Nanobody recognition of a nicotinamide-nucleotide adenylyltransferase

The target was nicotinamide-nucleotide adenylyltransferase from Spirurina, an enzyme of NAD biosynthesis.

Target sequence: MSSLEGARVALLACGSYNPPTVMHLRMFEAARSFLESRYDCNVVEGIISPVADSFAKPGLLPACNRMQMAELAVKSSTWIHADSWECSQKQWTRTICVLKHFKDVLDKKFDIGARVRLMLLCGGDVVDTFSVITPKGTKLWDPADLLEIVRDFGLVVLSRHNSKPMETLQTLPFLDGFRSNVYVFDDDVMPNEVSSTRVRNAIRCGKSVKYCIEDSVLEYIREHHLYATTTSPKPPTSQPAISGDNTDERHKSFDDEYANRNI

Starting nanobody: EVQLVESGGGLVQPGGSLRLSCAASGFTFSSSEMSWVRQAPGKGLEWVATISGREGLADYVDSVKGRFTISRDNAKKSLYLQMNSLRAEDTAVYYCARTFPFFPGDAYRGQGTLVTVSS

In silico complex, binder last:
Amino acid sequence: MSSLEGARVALLACGSYNPPTVMHLRMFEAARSFLESRYDCNVVEGIISPVADSFAKPGLLPACNRMQMAELAVKSSTWIHADSWECSQKQWTRTICVLKHFKDVLDKKFDIGARVRLMLLCGGDVVDTFSVITPKGTKLWDPADLLEIVRDFGLVVLSRHNSKPMETLQTLPFLDGFRSNVYVFDDDVMPNEVSSTRVRNAIRCGKSVKYCIEDSVLEYIREHHLYATTTSPKPPTSQPAISGDNTDERHKSFDDEYANRNI
Amino acid sequence: EVQLVESGGGLVQPGGSLRLSCAASGFTFSSSEMSWVRQAPGKGLEWVATISGREGLADYVDSVKGRFTISRDNAKKSLYLQMNSLRAEDTAVYYCARTFPFFPGDAYRGQGTLVTVSS
């Protein structure tokens, strides 16, 4: 618990960032506030690491777009930066390998007396996947990888009401000796659920995403016609139909303006 | 423990329709992102469609937009793919997959169901 006292900490958050949202950035800020106030440490660096394009998932933009948006999203930050190493790899990279890469980078950047402890920053939903078993009967996470992540780096976990990270960790007894390296926090300042999937759907429906993403990211999306409805089919009937947008007076003028700018 | 069982494949003429089903068990289906992926003869895996767990929001590859509809029934723990206006290039083995943001989708698929589009 108090192993962070006097430590210099760097935070790594992997994800799709498709697009980056204010919640991605807020997670770093809330984590720093939590760690510095509770554990008397100094959080000196945050790293946003977009995942690679190794499998062409529907709705996942190319890494070049996601990386550019990530750079724009963090432009005003003094301590959070976006890094392209992971997304430039030819194939999907295991999280432990990403951590080891950035640890090596950080160790070369700082002298031994100024070294930083690199920790993984994630939502509770990621921790909930630690116990997942695939249809082939293999584990989604290699237990050796999980052991290294928790033992050698540590976890900073944003609690979500839809996730049960401490319950999941209790099902993994090989981690019991290292639970003091897991730091769970909540964000009572901004407890929202802005997600990239909700943002993409809102843009598809011509709804405003102002204040859900950084203004420069929104400008990039509009400039490059990303996520636009003009090339996409109507969403499946399992969602509210988009045709209802013209009955919502709050969004009518924005929808008209946004649609007129889609070229 | 975890199982994904696809069904509903078969032989169909161009322009025809099929509805694929996937029965899921061994995990919390309602909160899981689910996908259909396919493999044409002699080709690699291609994602076809994805649907989110919480909101049921769908995304499609361009080649199937307007023709295919992904859907889910969380009470029945079932995933569906309605395929309309089928073309010869849609011939493939179709796999139901549970997918995760940080992981390749092909590791978590079922055994597949064959769809053949041929006159």

The site combined a largely hydrophobic region (Cys14, Trp92, Val126, Leu140, Trp141), loops around Pro58 and Pro135, and a basic helix bearing Arg198, Arg200 and Arg204. The starting nanobody met the hydrophobic region with CDR3 and the helix with CDR2. Residues are numbered sequentially along each chain, without an antibody scheme. All structures and outcomes were computed, and none was confirmed by experiment. Each mutant was made from, and compared with, the best design so far, called the incumbent.

The first mutant carried L57V, shortening a CDR2 leucine that lay against the target's Thr197 and Asn201. It was predicted to bind far worse. No reliable pose emerged, so it could only be inferred that the shorter, beta-branched valine fitted the helix less well.

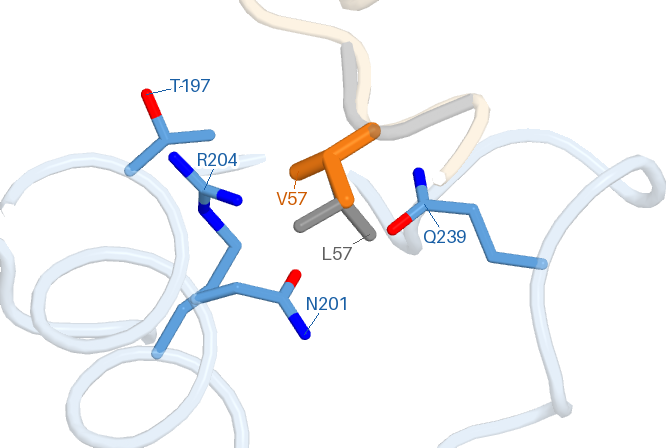
L57V overlaid on the incumbent's pose, with the old side chain gray, the new one orange, and target Thr197, Asn201 and Arg204 blue. Dashes in these pictures mark polar contacts in a single prediction; some don't hold up in repeat predictions, and the text doesn't count them.

The next mutant combined I51L, D59L and F102L. Binder Ile51 had no steady contact. Asp59 touched target Pro58 and Gly59 and formed salt bridges with Arg200 and Arg204, while Phe102 met target Cys14, Gly15 and Val126. Predicted affinity fell. In a shifted pose, Leu102 touched target Cys14 and Trp141, and Leu59 only grazed Arg204. The lost charge pairing was a plausible cause, although no swap was isolated.

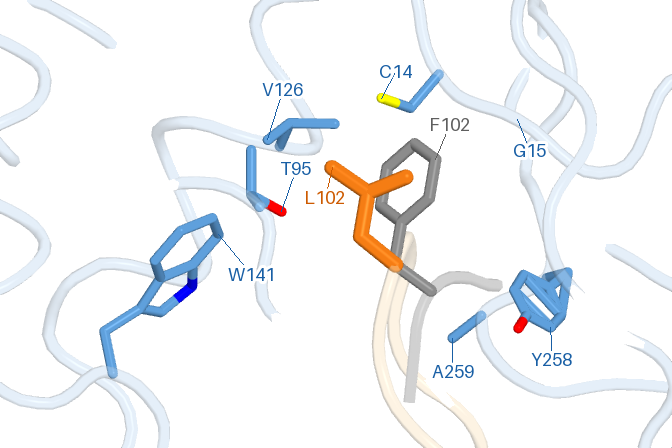
F102L among target Cys14, Gly15, Val126 and Trp141.

E55W replaced a CDR2 glutamate that formed a salt bridge with target Arg198. The result was a large predicted loss. The nanobody could not be placed with confidence, possibly because a bulky, neutral indole cannot complement the arginine's charge as a carboxylate does.

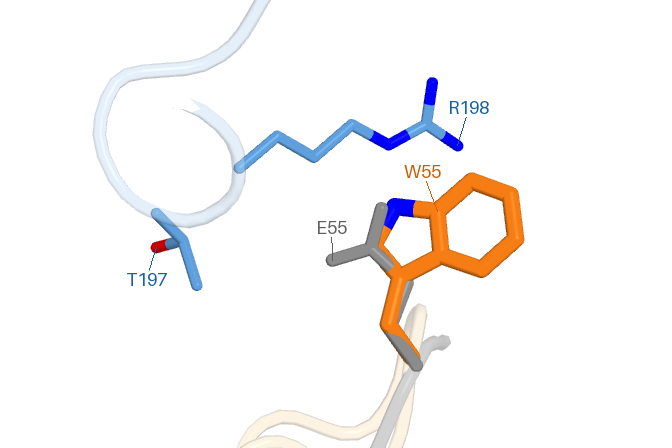
E55W overlaid on the incumbent's pose beside target Thr197 and Arg198.

T50H, D59L and Y108Q came together. Binder Thr50 rested on target Pro58, Asp59 paired with the helix arginines, and Tyr108 covered target Thr134, Pro135 and Leu140. This mutant underperformed badly in silico and gave no dependable structure. Removing an acid and an aromatic ring may have weakened separate parts of the interface at once.

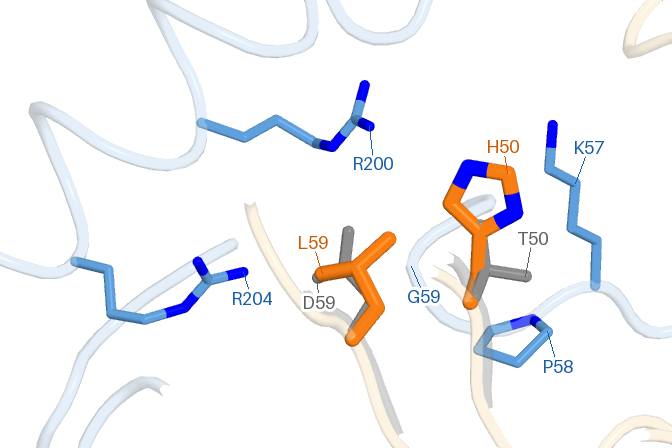
D59L and T50H overlaid on the incumbent's pose near target Pro58, Arg200 and Arg204.

L57Y put an aromatic ring in place of the leucine beside target Thr197 and Asn201. Predicted affinity fell steeply, and the pose was uncertain. Since a smaller and a larger residue had both fared poorly, the position appeared to depend on leucine's particular shape.

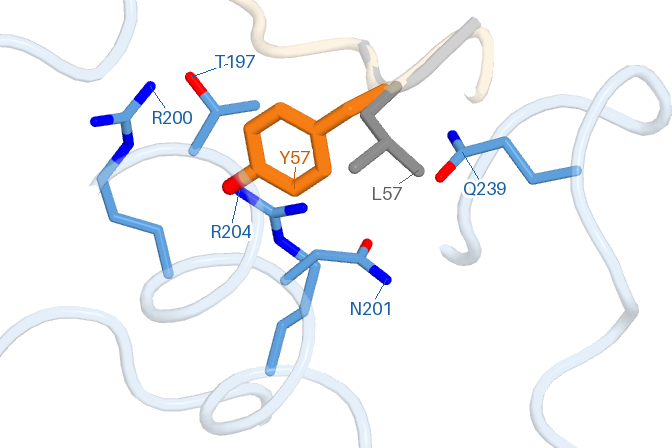
L57Y overlaid on the incumbent's pose near target Thr197, Arg200, Asn201 and Arg204.

S52Y, R98K and A107W altered peripheral positions. Binder Ser52 had no steady partner, Arg98 brushed target Val132, and Ala107 brushed Thr134 and Lys136. Predicted affinity was essentially unchanged, and the incumbent stayed. In a different pose, Tyr52 lay against target Arg198 and hydrogen-bonded to Asn201, while Trp107 reached target Pro235 and Arg250. The new contacts thus brought no net advantage.

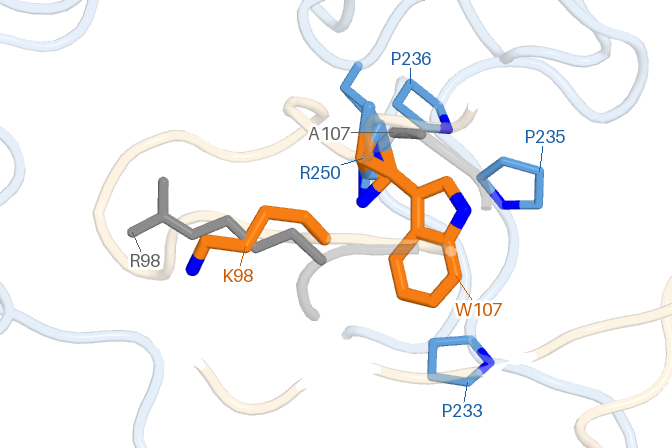
A107W and R98K near target Pro235 and Arg250, with the incumbent overlaid on the new pose.

R54H and D59W changed an arginine that grazed target Asn162 and the aspartate paired with target Arg200 and Arg204. The mutant was predicted to bind far worse and had no trustworthy pose. Every mutant lacking Asp59 had lost ground, which suggested that its charge mattered, though each carried other swaps too.

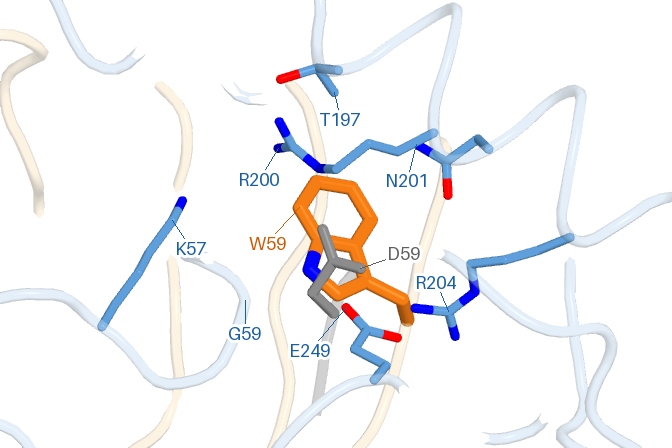
D59W near target Lys57, Gly59, Arg200 and Arg204.

Another mutant joined T50Y, A58L and F102M. Binder Thr50 touched target Pro58, Ala58 skimmed target Arg204 and Gln239, and Phe102 sat against target Cys14, Gly15 and Val126. It outperformed the starting design in silico and became the incumbent. As the pose shifted, Tyr50 spanned target Pro58 and Thr197, and Met102 met Thr95, Val126 and Trp141. Salt bridges from binder Glu33 to target Lys57 and from binder Asp59 to target Arg200 disappeared. Better packing may have outweighed them, but no single swap could be credited.

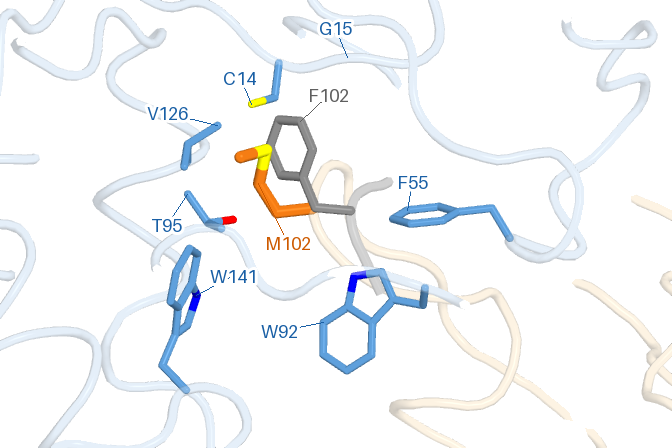
F102M among target Cys14, Trp92, Thr95, Val126 and Trp141.

M102L then exchanged the methionine lying against target Thr95, Val126 and Trp141. Predicted affinity rose, and the swap was carried forward. With another shift in pose, Leu102 touched target Cys14, Val126 and Trp141 and made a backbone hydrogen bond to Trp92, as Phe102 once had. A branched side chain, less flexible than methionine, probably suited this hydrophobic region.

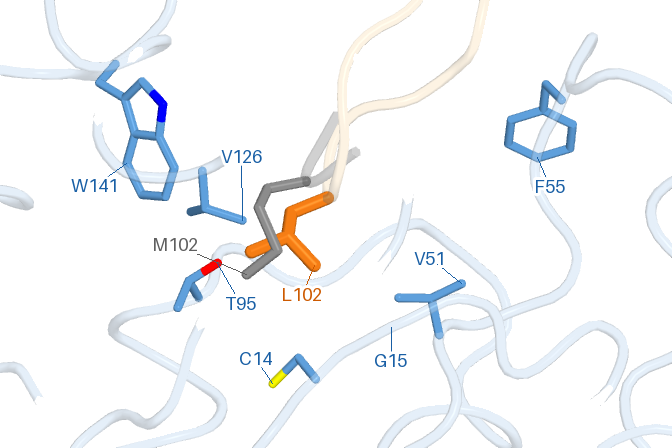
M102L among target Cys14, Thr95, Val126 and Trp141.

E55Y and L58F replaced the glutamate paired with target Arg198 and a leucine whose backbone now hydrogen-bonded to target Arg204. A large predicted loss followed. The pose moved, leaving Tyr55 only glancing contact with target Arg250 and His251, and Phe58 with Asn201 and Arg204. The missing salt bridge was a likely contributor, consistent with E55W.

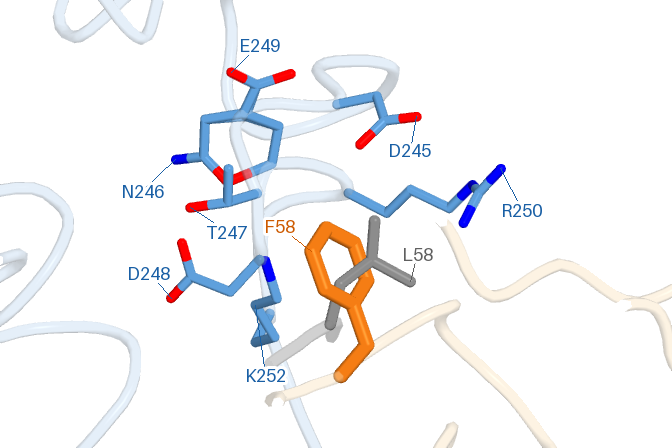
L58F near target Asp245, Asp248, Glu249 and Arg250.

S30N, E55Y and F100N were tested together. Binder Ser30 had no steady contact, and Glu55 paired with target Arg198. Phe100 lay against target Thr129, Val132 and Leu140, with a backbone hydrogen bond to Lys57. Predicted affinity dropped sharply, and no convincing complex formed. The lost charge, the lost hydrophobic ring or both could have been responsible.

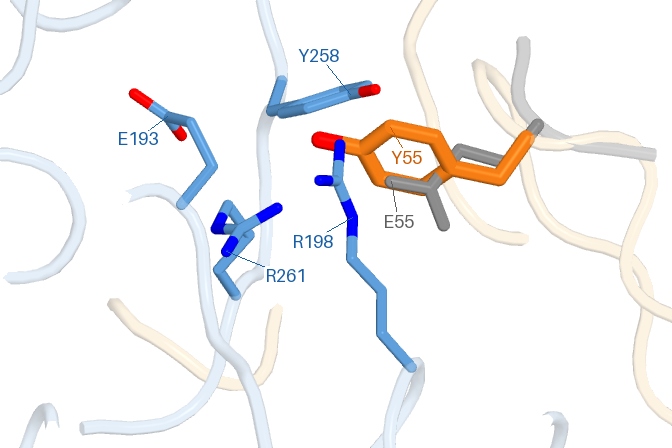
E55Y overlaid on the incumbent's pose near target Glu193 and Arg198.

Y50F, R54K and G56K all lay in CDR2. Tyr50 touched target Pro58 and Thr197, whereas Arg54 and Gly56 had no steady partners. The mutant underperformed by a wide margin in silico. Its pose was unresolved, and the old contacts did not explain the result. An added positive charge near the basic helix, or the loss of glycine's backbone freedom, may have contributed.

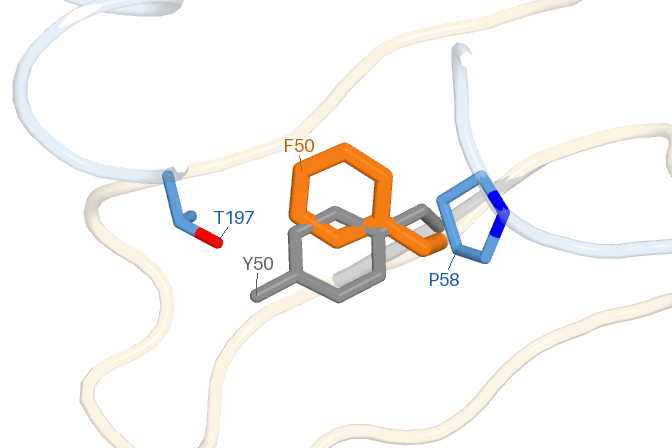
Y50F overlaid on the incumbent's pose beside target Pro58 and Thr197.

E55R, R98S and D106S reversed the charge facing target Arg198 and changed two CDR3 residues without steady target contacts. This mutant was predicted to bind far worse and could not be placed reliably. Repulsion between binder Arg55 and target Arg198 was a reasonable inference, though the other swaps might also have disturbed CDR3.

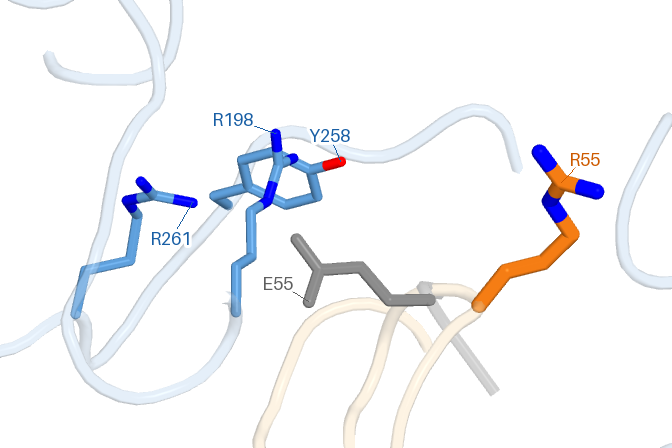
E55R overlaid on the incumbent's pose near target Arg198, Tyr258 and Arg261.

F100E put an acid in place of the ring that covered target Thr129, Val132 and Leu140. Predicted affinity fell a long way. In the shifted pose, Glu100 retained only Thr129, and binder Tyr108 slid from target Thr134 and Pro135 onto Leu140. A carboxylate is costly to strip of water and was probably a poor match for this largely nonpolar patch.

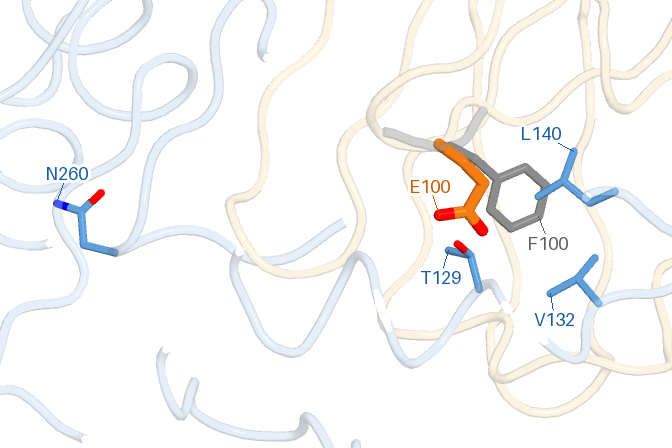
F100E beside target Thr129, Val132 and Leu140.

Y50T and G105P restored threonine where tyrosine touched target Pro58 and Thr197, and replaced a CDR3 glycine whose backbone hydrogen-bonded to that of target Phe55. The pair gave a predicted gain, and this mutant became the incumbent. The pose shifted, with Pro105 resting on target Phe55 and Thr50 only brushing Lys57 and Pro58. Target Lys57 regained its salt bridge with binder Glu33 but lost its hydrogen bonds to the CDR3 backbone. Proline may have stiffened the loop while adding nonpolar contact, or the smaller threonine may have let the nanobody settle differently; the two effects were not separated.

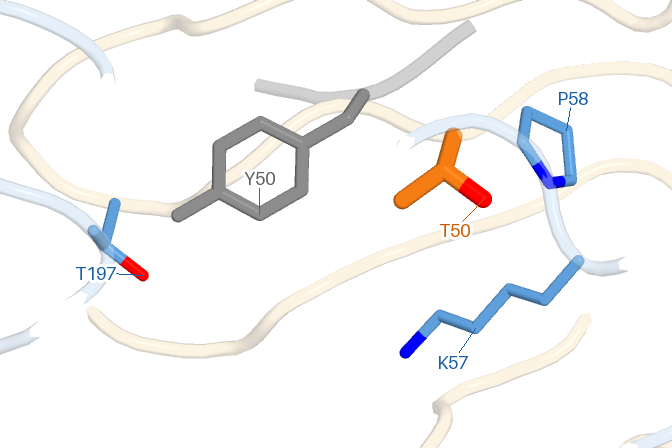
Y50T beside target Lys57, Pro58 and Thr197.

That mutant was the best overall. It differed from the start by A58L, F102L and G105P, had a confidently modelled interface, and was predicted to bind far better.

Final nanobody: EVQLVESGGGLVQPGGSLRLSCAASGFTFSSSEMSWVRQAPGKGLEWVATISGREGLLDYVDSVKGRFTISRDNAKKSLYLQMNSLRAEDTAVYYCARTFPLFPPDAYRGQGTLVTVSS

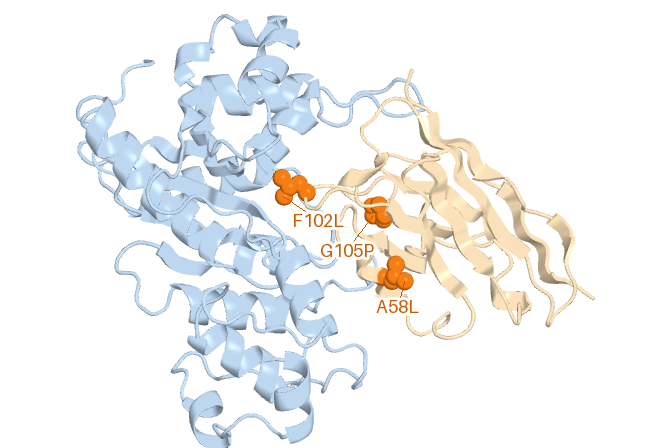
The final complex, with the target pale blue, the nanobody pale orange, and the side chains that differ from the start as orange spheres.

The predictions favored a binder with a hydrophobic CDR3. Phe100 covered target Thr129 and Leu140, Leu102 met Cys14 and Trp141, and binder Phe103 and Pro104, never varied, lay against target Trp92. Leucine was preferred to methionine at position 102. On the flanks, binder Pro105 met target Phe55, Tyr108 covered the Pro135 loop, and the unvaried Glu33 and Trp47 engaged the Pro58 loop.

Against the basic helix, the predictions favored acids in CDR2, with Glu55 facing target Arg198, Asp59 facing target Arg204, and leucine at binder position 57 between them. The clearest changes to avoid, each tested alone, were valine or tyrosine at 57, tryptophan at 55 and glutamate at 100. Every combination that removed either CDR2 acid was also disfavored.